Designing an antibody Fv against SlyA

The target is the transcriptional regulator SlyA from Alphaproteobacteria: MTDNPVLPDDLFLVNVEESEAQTLSFSRSTTVLLTFAANRFTRSAARLYQDEFGIGAMDWRMLVMLTREPGCNVAKASKTMGIDKAAVSRSLARLEKSGLACAESTASDERRKAWSLTGHGRDLHDRILDVALDRQRQMLQGFTPDEVEQFNGFLSRFLTNLDAVQDEDASGQNRR

The starting Fv, numbered sequentially along each chain: VH: QVQLQESGAELVRPGASVKLSCKASGYTFTDYEMNWVKQRPGQGLEWIGNIIPRVEIINYNQKFKDKATLTVDKSSNTAYIQLSSPTSEDSAVYYCTRPGSRDEYWGQGTTLTVSA VL: DIQLTQSPALMSASPGEKVTMTCSASSSIYSVYWYQQKPRSSPKPWIYLTSKLASGVPARFSGSGSGTSYSLTISSMEAEDAATYYCQQYYRNLITFGGGTKLELK

Backbone model:
């Protein structure tokens, strides 16, 4: 028993040069639109952060992470952010060299260091956040609050479905 | 409570090097940058530079790079500005400031007078 | 280096009058900070991140702007607002101040 209708192919496909061949529509395929929007936004934001604040996009994400969870270690940050531990470690090292973050360790284990923002790092985070919020409002110009909530809900539902697809892939691949 | 206590007024002759201090309390000194700002009598504010005590990174306004030297003593939570070869143009009030988006703090200012 | 130009350098306003002063940047920036200074006192943080009021600042003050053009507005002048106002910007941890606008009570 399913409540979901079957989605027809022509929601997502386009015909190629009056042939019988078909491929993904750049304007109608949901996964293509999502990828295009994310890539365009990410590149634009990274350029802004570097040009105006001298900080890369990964390092901005790390400032956000340390604001959310002061005292986290590399493993926790990697899990929460969904990026590998080496990338997390490199970002934290850059922030430390710039005086934006600092670590407290209990001994010799680098992975157990507790990382937090300095006051300098919190100040930079706040300045970038103001710009980031303004840009979000500009991209959502013309949306009502209800439309924003619906859009976010659709994205969340898409991500939930993606998780289920990934779980199926993992069990079928017999993860080691 | 955050406090920035600057050293007392100074009267110096031209060419006599001078070092002004700013003692911080009420917060973790190494967590924030310290700025120095100059204000000549009846004139506006000029940023001299900053120092990030944790990593001792220093940024200078290019105008002051050959005039001012910024240092810190982390054990005493004190920031310093040293002025080389002072002239009458260096007569001013010198402020230390600790920035923060929501809670920025300024010292009371140190008046430096350079006179013959 | 970014230069900030404040206009006018000197202005007067009567009680109740709307006051607007400007801060122009030599190239595009994302935010400015405003400071109020009265004679024989250190500057006081007044507006941060372009539009946010510092603690204790009366609601009659507001800040706005983007790009190269920013302003501080007092909706209804009061005697205590007579002071010199400075704009400031951060750019890659370098700081620049404007020349100031002196506001006098008429």
């Amino acid at each position: 028993m399913t409540d979901n209708p079957v989605l027809p192919d022509d929601l997502f496909l386009v015909n190629v040069e009056e042939s019988e061949a078909q491929t993904l529509s750049f304007s109608r395929s949901t996964t293509v639109l999502l990828t295009f929007a994310a890539n365009r936004f990410t590149r634009s934001a990274a350029r802004l952060y570097q040009d105006e604040f001298g900080i890369g996009a990964m390092d901005w994400r790390m400032l956000v992470m340390l604001t959310r969870e002061p005292g986290c270690n590399v493993a926790k940050a990697s899990k929460t952010m969904g990026i590998d531990k080496a990338a997390v470690s490199r970002s934290l090292a850059r922030l430390e060299k710039s005086g934006l973050a600092c670590a407290e360790s209990t001994a010799s284990d680098e992975r157990r260091k507790a990382w937090s923002l300095t006051g300098h790092g919190r100040d930079l985070h706040d300045r970038i956040l103001d710009v980031a919020l303004d840009r979000q409002r500009q991209m959502l110009q013309g949306f009502t609050p209800d439309e924003v909530e619906q859009f976010n809900g659709f994205l969340s539902r898409f991500l939930t479905n993606l998780d289920a697809v990934q779980d199926e892939d993992a069990s079928g691949q017999n993860r080691r | 409570q955050v406090q920035l206590q600057e050293s007392g007024a100074e009267l110096v002759r031209p060419g006599a090097s001078v070092k002004l201090s700013c003692k911080a309390s009420g917060y973790t000194f190494t967590d924030y940058e310290m700025n120095w700002v100059k204000q000549r009598p009846g004139q506006g504010l000029e940023w001299i530079g900053n120092i990030i005590p944790r990593v001792e990174i220093i940024n200078y306004n290019q105008k002051f790079k050959d005039k001012a030297t910024l240092t810190v003593d982390k054990s005493s939570n004190t920031a310093y500005i040293q002025l080389s070869s002072p002239t009458s143009e260096d007569s001013a009030v010198y402020y230390c400031t600790r920035p923060g988006s929501r809670d920025e703090y300024w010292g009371q200012g140190t008046t430096l007078t350079v006179s013959a | 280096d970014i230069q900030l130009t404040q206009s006018p350098a000197l202005m007067s306003a009567s009680p109740g009058e709307k006051v607007t002063m400007t801060c122009s940047a030599s190239s595009s920036i994302y935010s400015v900070y405003w400071y109020q200074q009265k004679p024989r006192s250190s500057p006081k943080p007044w507006i941060y991140l372009t539009s946010k009021l510092a603690s204790g600042v009366p609601a009659r003050f507001s800040g706005s702007g983007s790009g190269t053009s920013y302003s501080l507005t007092i909706s209804s002048m009061e005697a205590e607002d007579a002071a010199t106002y400075y704009c400031q910007q951060y750019y890659r941890n370098l700081i620049t101040f404007g020349g100031g606008t002196k506001l006098e009570l008429k």

All structures and outcomes here come from computational prediction rather than measurement, and real binding may differ.

In the starting design, neither VH Pro99 in CDR-H3 nor VL Ile95 in CDR-L3 keeps steady contact with the target. Does VH P99G/VL I95L damage predicted binding?

Prediction: It doesn't; binding improves. VH Gly99 just brushes the target's Asp123, and VL Leu95 makes no lasting contact, so the contacts explain little. Glycine may let the loop settle more easily, but either substitution could be responsible. Both are carried forward.

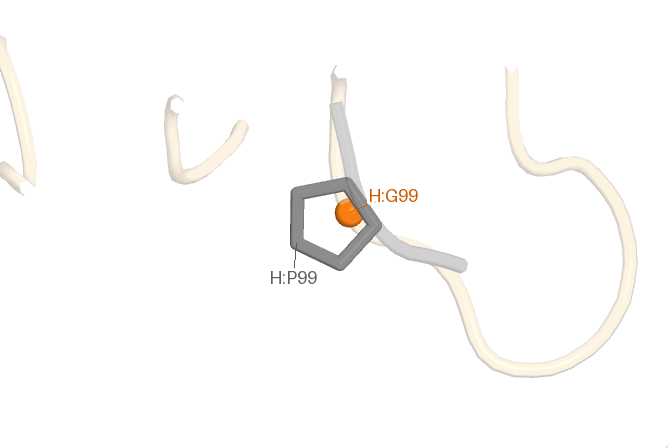
VH P99G, with no target residue near enough to draw; close-ups show the old side chain in gray, the new in orange and target residues in blue. Here and below, any dashes link polar atoms that lie close in one sampled model; the text counts only contacts that most of the models share.

The backbone of VH Gly100 hydrogen-bonds to the target's Asp123, while VL Tyr90 rests against the target's Arg127. Suppose someone swaps in VH G100F/VL Y90F. Is that a predicted upgrade?

Prediction: No, more of a wash. VL Phe90 still meets Arg127, which VH Phe100 only grazes. CDR-H3 loses polar bonds to the target's Asp123 and Asp126, while VL Arg92 gains contact with the target's Asp51. Gains and losses may offset each other, and the pair is dropped.

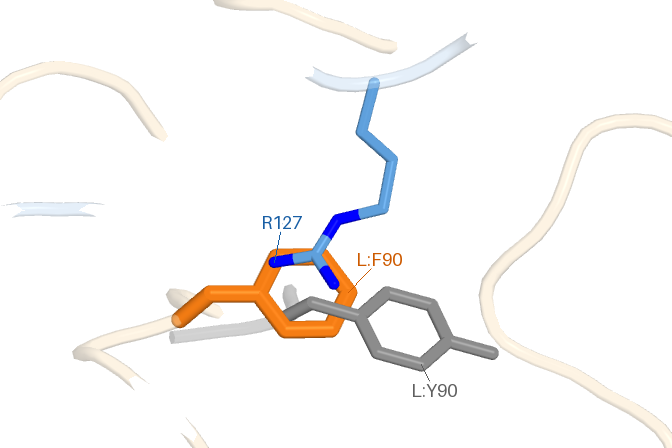
VL Y90F beside the target's Arg127.

What is the verdict on VH G100R alone, at the glycine whose backbone bonds to the target's Asp123?

Prediction: Neutral, with binding about unchanged. VH Arg100 preserves that bond and lies against Asp123, but VH Ser101 loses hydrogen bonds to the target's Asp123 and Asp126. A positive charge seems suited to this acidic patch, yet no salt bridge from the new arginine appears. Glycine stays.

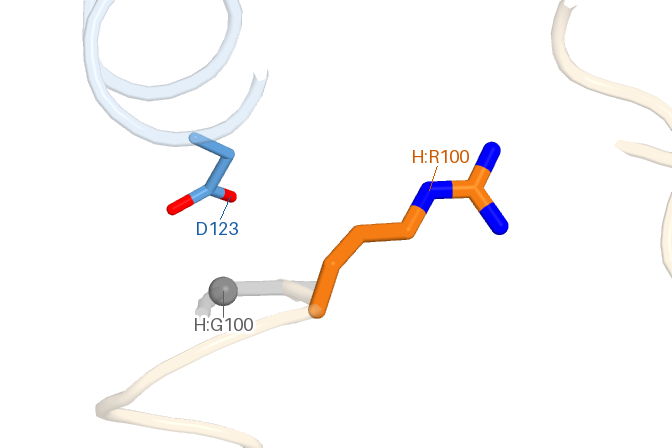
VH G100R beside the target's Asp123.

VH Ile57 in CDR-H2 touches the target's Ser98, and VL Tyr90 touches the target's Arg127. What is the predicted consequence of VH I57V/VL Y90L?

Prediction: Decline. The shorter VH Val57 no longer holds contact with Ser98, while VL Leu90 still reaches Arg127. Trimming the side chains may loosen the fit, though the variant cannot tell us which matters more. Neither is kept.

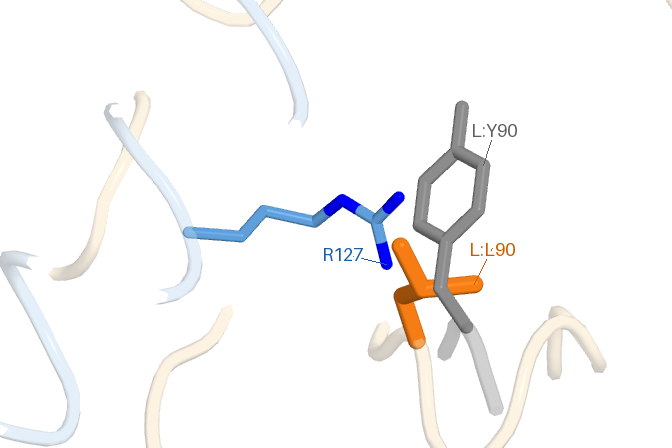
VL Y90L beside the target's Arg127.

VH I57P/VL N93A also replaces the isoleucine touching the target's Ser98, along with a CDR-L3 asparagine that has no steady target contact. Would one anticipate weaker binding than with the best design so far?

Prediction: Yes, far weaker. No reliable bound arrangement emerges, leaving no new contacts to interpret. Proline restricts the backbone and lacks an amide hydrogen, so it may distort CDR-H2, although the alanine could contribute too. The pair is discarded.

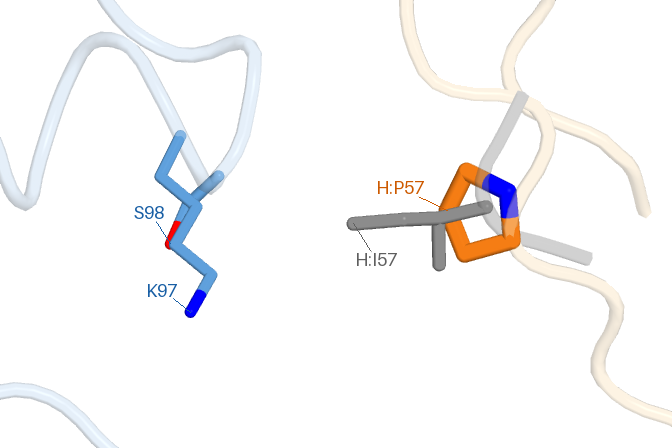
VH I57P with the target's Lys97 and Ser98.

VH Val55 sits against the target's Gly99, and VH Gly100 bonds through its backbone to the target's Asp123. Claim: VH V55I/G100E is a better predicted binder than the best design so far. Agree or disagree?

Prediction: Disagree; it binds far worse, and the Fv cannot be placed on the target with confidence. Since phenylalanine and arginine were tolerated at VH 100, size alone is an unlikely cause there. Glutamate may be repelled by the target's Asp123 and Asp126, or isoleucine may crowd its Gly99. Neither goes forward.

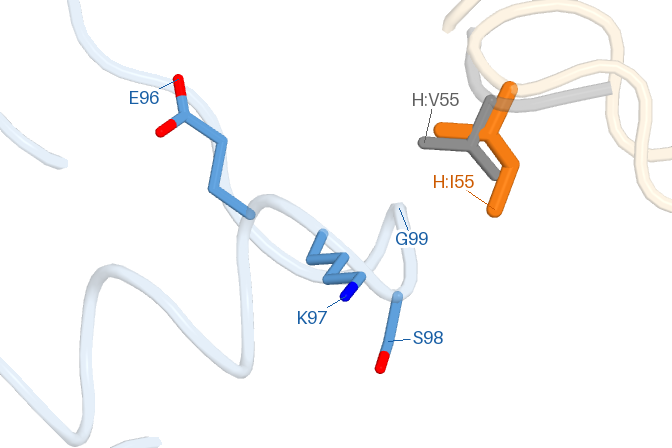
VH V55I with the target's Glu96, Lys97, Ser98 and Gly99.

In the best design so far, VH Glu33 in CDR-H1 only skims the target's His120. Does VH E33I harm predicted binding?

Prediction: It doesn't; binding improves. VH Ile33 touches His120 just as lightly, while VH Ile57 loses the target's Ser98 and VH Ser101 its bond to the target's Asp126, so those contacts appear dispensable. The benefit may come from removing a poorly paired charge, which is costly to shield from water. E33I is carried forward.

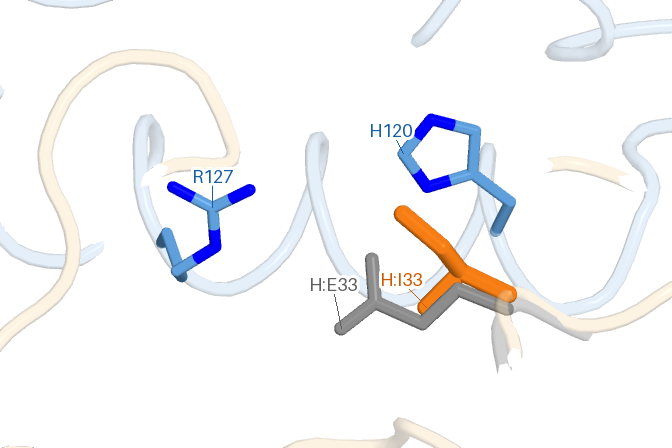
VH E33I with the target's His120 and Arg127.

Suppose someone swaps in VH V55N/VL Y90W, replacing the valine against the target's Gly99 and the tyrosine against its Arg127. Is an upgrade expected?

Prediction: No, a downgrade. VH Asn55 hydrogen-bonds to the backbone of the target's Lys97, and VL Trp90 retains contact with Arg127, but VH Arg54 comes away from the target's Cys102 and Thr118. The new bond may not repay the lost CDR-H2 packing, though the tryptophan could share the blame. Both are set aside.

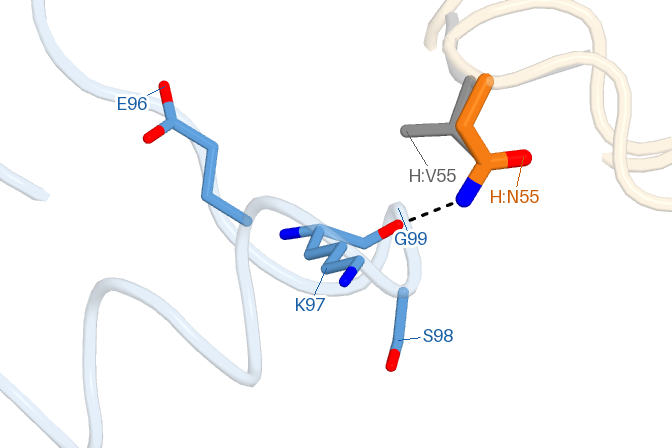
VH V55N with the target's Glu96, Lys97, Ser98 and Gly99.

VL Tyr91 in CDR-L3 lies against the target's Glu52 and hydrogen-bonds to the backbone of its Asp51. What is the verdict on VL Y91H?

Prediction: Neutral; binding is much the same. VL His91 still lies against Glu52 and now bonds to it in place of Asp51. One polar ring seems able to stand in for another here. Tyrosine is retained.

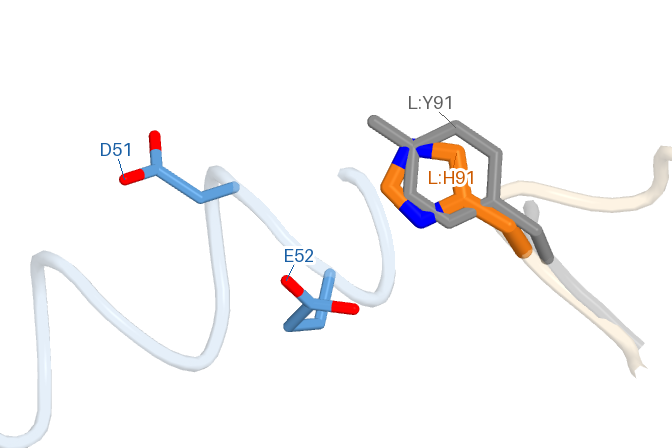
VL Y91H with the target's Asp51 and Glu52.

VH Tyr32 covers the target's Gly119 and hydrogen-bonds to its Arg122, while VL Asn93 grazes the target's His120 and Arg127. What predicted change follows VH Y32H/VL N93Q?

Prediction: Negligible. VH His32 keeps the Gly119 contact but loses the Arg122 bond. The longer VL Gln93 settles against His120, and VH Ser101 gains contact with Arg127. Either the lost bond matters little or the added packing compensates. The pair is not adopted.

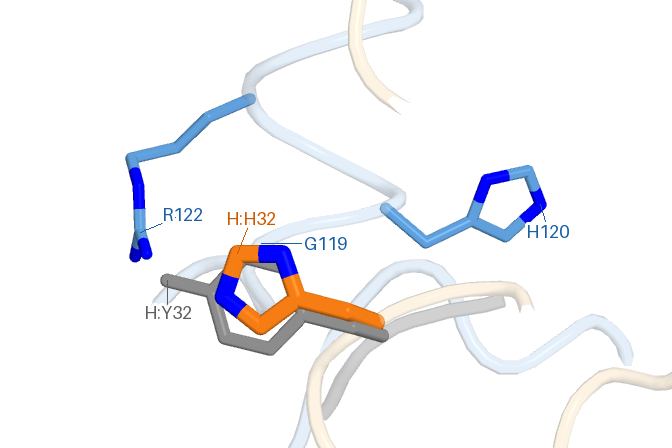
VH Y32H with the target's Gly119, His120 and Arg122.

VH Asp31 touches the target's Thr118 and makes backbone-to-backbone hydrogen bonds with its Gly119 and His120. VH Arg54 lies across the target's Cys102 and Thr118. Would one anticipate weaker binding from VH D31A/R54T?

Prediction: Yes, weaker binding is anticipated. VH Ala31 preserves the backbone bonds but loses Thr118, and VH Thr54 has no persistent target contact. The shorter side chains probably leave this patch uncovered, though their effects cannot be separated. Both are dropped.

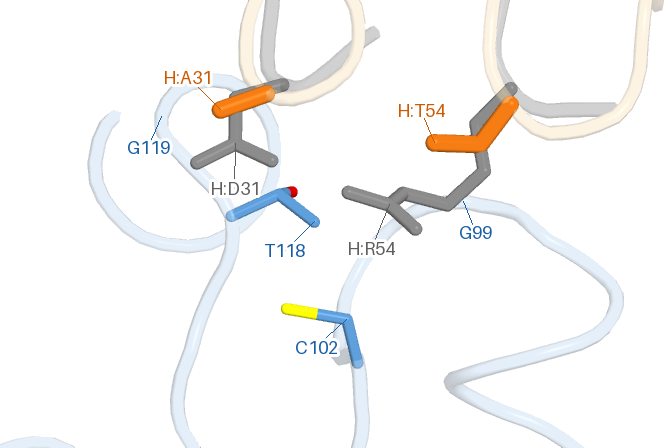
VH D31A/R54T with the target's Gly99, Cys102, Thr118 and Gly119.

Take the same aspartate, with its hold on the target's Thr118, Gly119 and His120. Claim: VH D31N is a better predicted binder than the best design so far. Agree or disagree?

Prediction: Disagree; it is about equal. VH Asn31 reproduces the aspartate's contacts, although VH Arg54 slips off Thr118. Asparagine has nearly the same shape without the charge, which suggests the charge matters little. Aspartate stays.

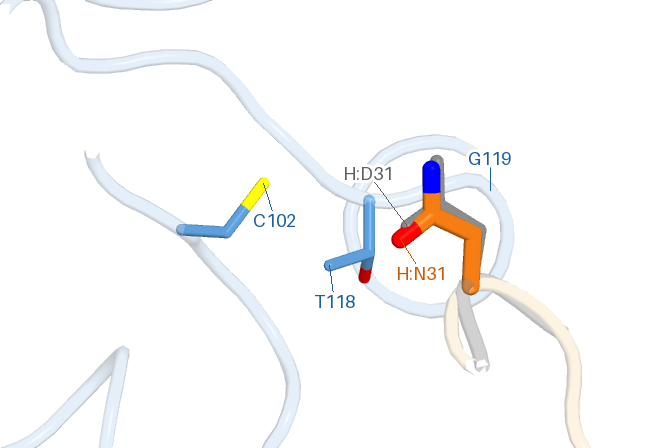
VH D31N with the target's Cys102, Thr118 and Gly119.

VH Ile33 makes only glancing contact with the target's His120. Does VH I33L damage predicted binding?

Prediction: It doesn't; binding is stable. VH Leu33 meets His120 more fully without a clear benefit, consistent with the idea that removing glutamate matters more than the exact hydrophobic shape. Isoleucine remains.

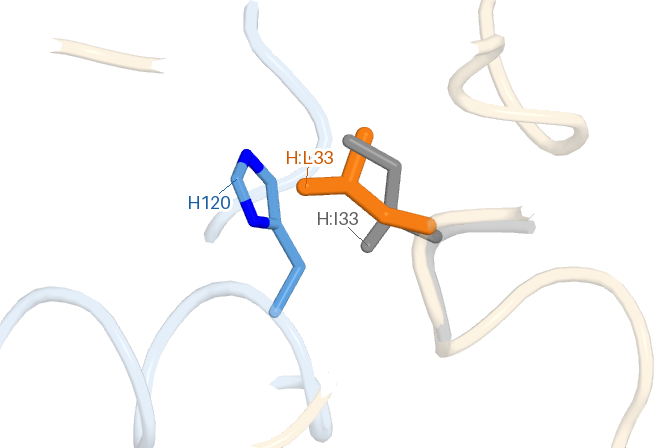
VH I33L beside the target's His120.

VL Tyr33 in CDR-L1 scarcely reaches the target's Arg127, while VL Tyr90 rests on it. Suppose someone swaps in VL Y33W/Y90R. Is that a predicted upgrade?

Prediction: Yes, an upgrade. VL Trp33 now packs against Arg127, VL Arg90 lightly touches the target's Asp123 and Arg127, and VH Ile33 closes onto the target's His120. Tryptophan's broad ring is a natural partner for arginine, and VL Arg90 may suit the nearby acid, but neither substitution is tested alone. Both are carried forward.

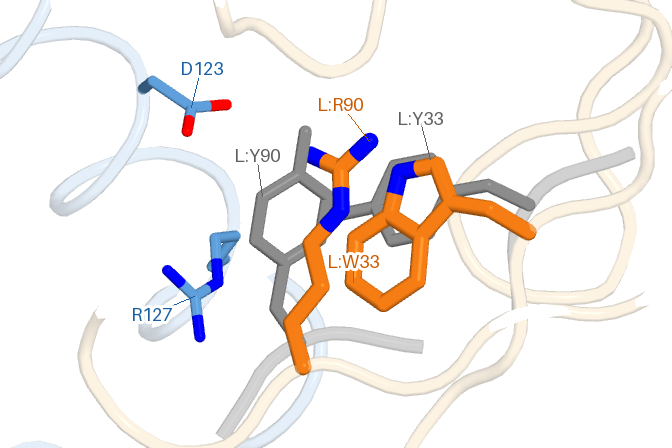
VL Y33W/Y90R with the target's Asp123 and Arg127.

VH Asp31 still contacts the target's Thr118, Gly119 and His120. VL Arg92 now lies against the target's Phe53 and Gly54, hydrogen-bonds to the backbone of its Gln50, and bonds through its own backbone to the target's Arg127. What is the verdict on VH D31W/VL R92H?

Prediction: Unfavourable, with far weaker binding. VH Trp31 keeps the old contacts and adds the target's Cys102. VL His92 gives up the arginine's partners and bonds to the target's Glu52 instead. Despite some new CDR-L3 contacts, VL Tyr30, Leu49 and Tyr91 lose the target's Leu48, Arg127 and Asp51, respectively. This rearrangement points to the loss of arginine's reach, though tryptophan's bulk may also hurt. Neither is kept.

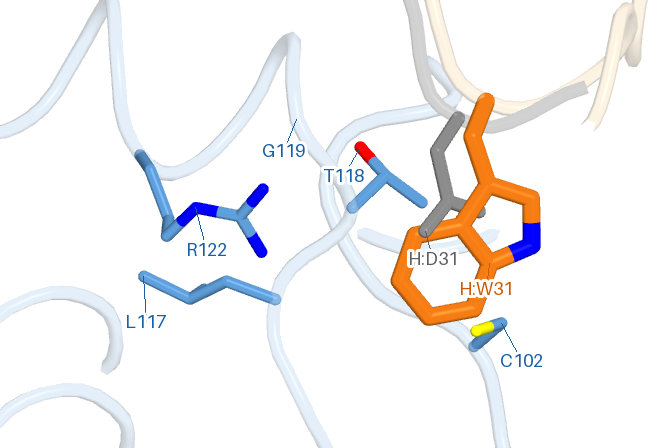
VH D31W with the target's Cys102, Leu117, Thr118, Gly119 and Arg122.

VH Ile33 rests on the target's His120, and VL Tyr91 contacts the target's Glu52 and the backbone of its Asp51. What is the predicted consequence of VH I33L/VL Y91R?

Prediction: Decline. VH Leu33 keeps the His120 contact. VL Arg91 forms a salt bridge with Glu52 but loses the Asp51 bond, and VL Arg92 shifts from the target's Gln50, Phe53 and Gly54 toward Glu52. Because I33L alone was neutral in an earlier background, Y91R is the likelier cause: its salt bridge may come at its neighbour's expense. The pair is dropped.

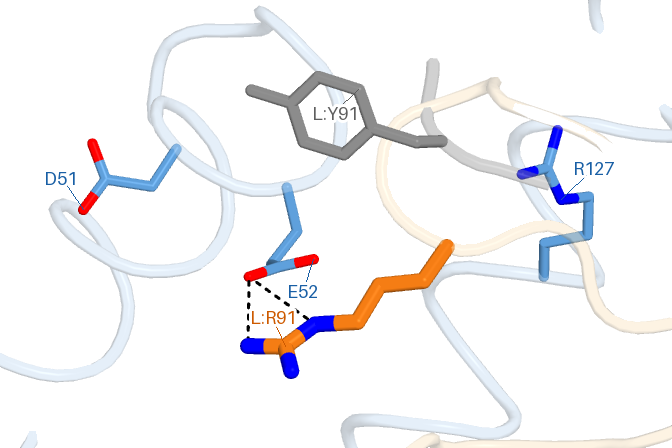
VL Y91R with the target's Asp51, Glu52 and Arg127.

The best design overall carries VH E33I/P99G and VL Y33W/Y90R/I95L: VH: QVQLQESGAELVRPGASVKLSCKASGYTFTDYIMNWVKQRPGQGLEWIGNIIPRVEIINYNQKFKDKATLTVDKSSNTAYIQLSSPTSEDSAVYYCTRGGSRDEYWGQGTTLTVSA VL: DIQLTQSPALMSASPGEKVTMTCSASSSIYSVWWYQQKPRSSPKPWIYLTSKLASGVPARFSGSGSGTSYSLTISSMEAEDAATYYCQQRYRNLLTFGGGTKLELK

It is predicted to bind far better than the starting design, with moderate confidence in the modelled interface.

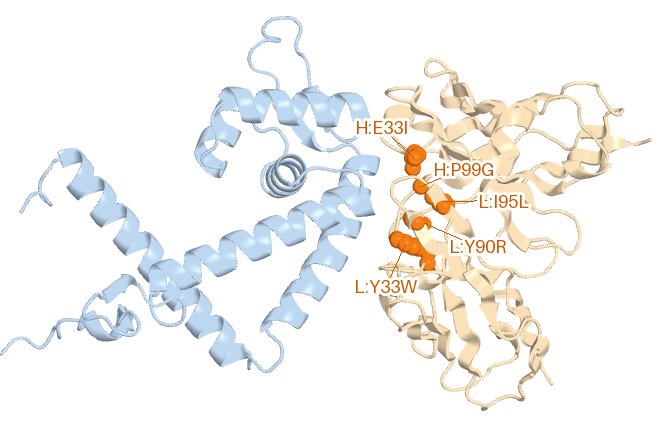
The final complex, with the target in pale blue, the Fv in pale orange and side chains that differ from the start as orange spheres.

What, then, does SlyA want from a binder? Around the target's Thr118, Gly119 and His120, the predictions favor backbone bonding from VH 31, with aspartate or asparagine there, a ring at VH 32, and isoleucine or leucine over glutamate at VH 33. In CDR-H2, they favor retaining VH Ile52, Arg54 and Val55 against the target's His120, Cys102 and Gly99, respectively.

Along the helix bearing the target's Asp123 and Arg127, the favored design has glycine at VH 99, hydrogen bonding from VH Ser101, and VL Trp33 together with VL Arg90, while VL Leu49 covers the target's Arg127 and Asp130. Near the target's Glu52, the predictions favor keeping VL Tyr30, a polar ring at VL 91 and the long arginine at VL 92.

They argue against proline at VH 57, glutamate at VH 100, shortening VH Arg54 or VL Arg92, and arginine at VL 91, although each warning comes from a paired substitution. A new hydrogen bond or salt bridge is no guarantee of a predicted gain when neighbouring residues lose their packing.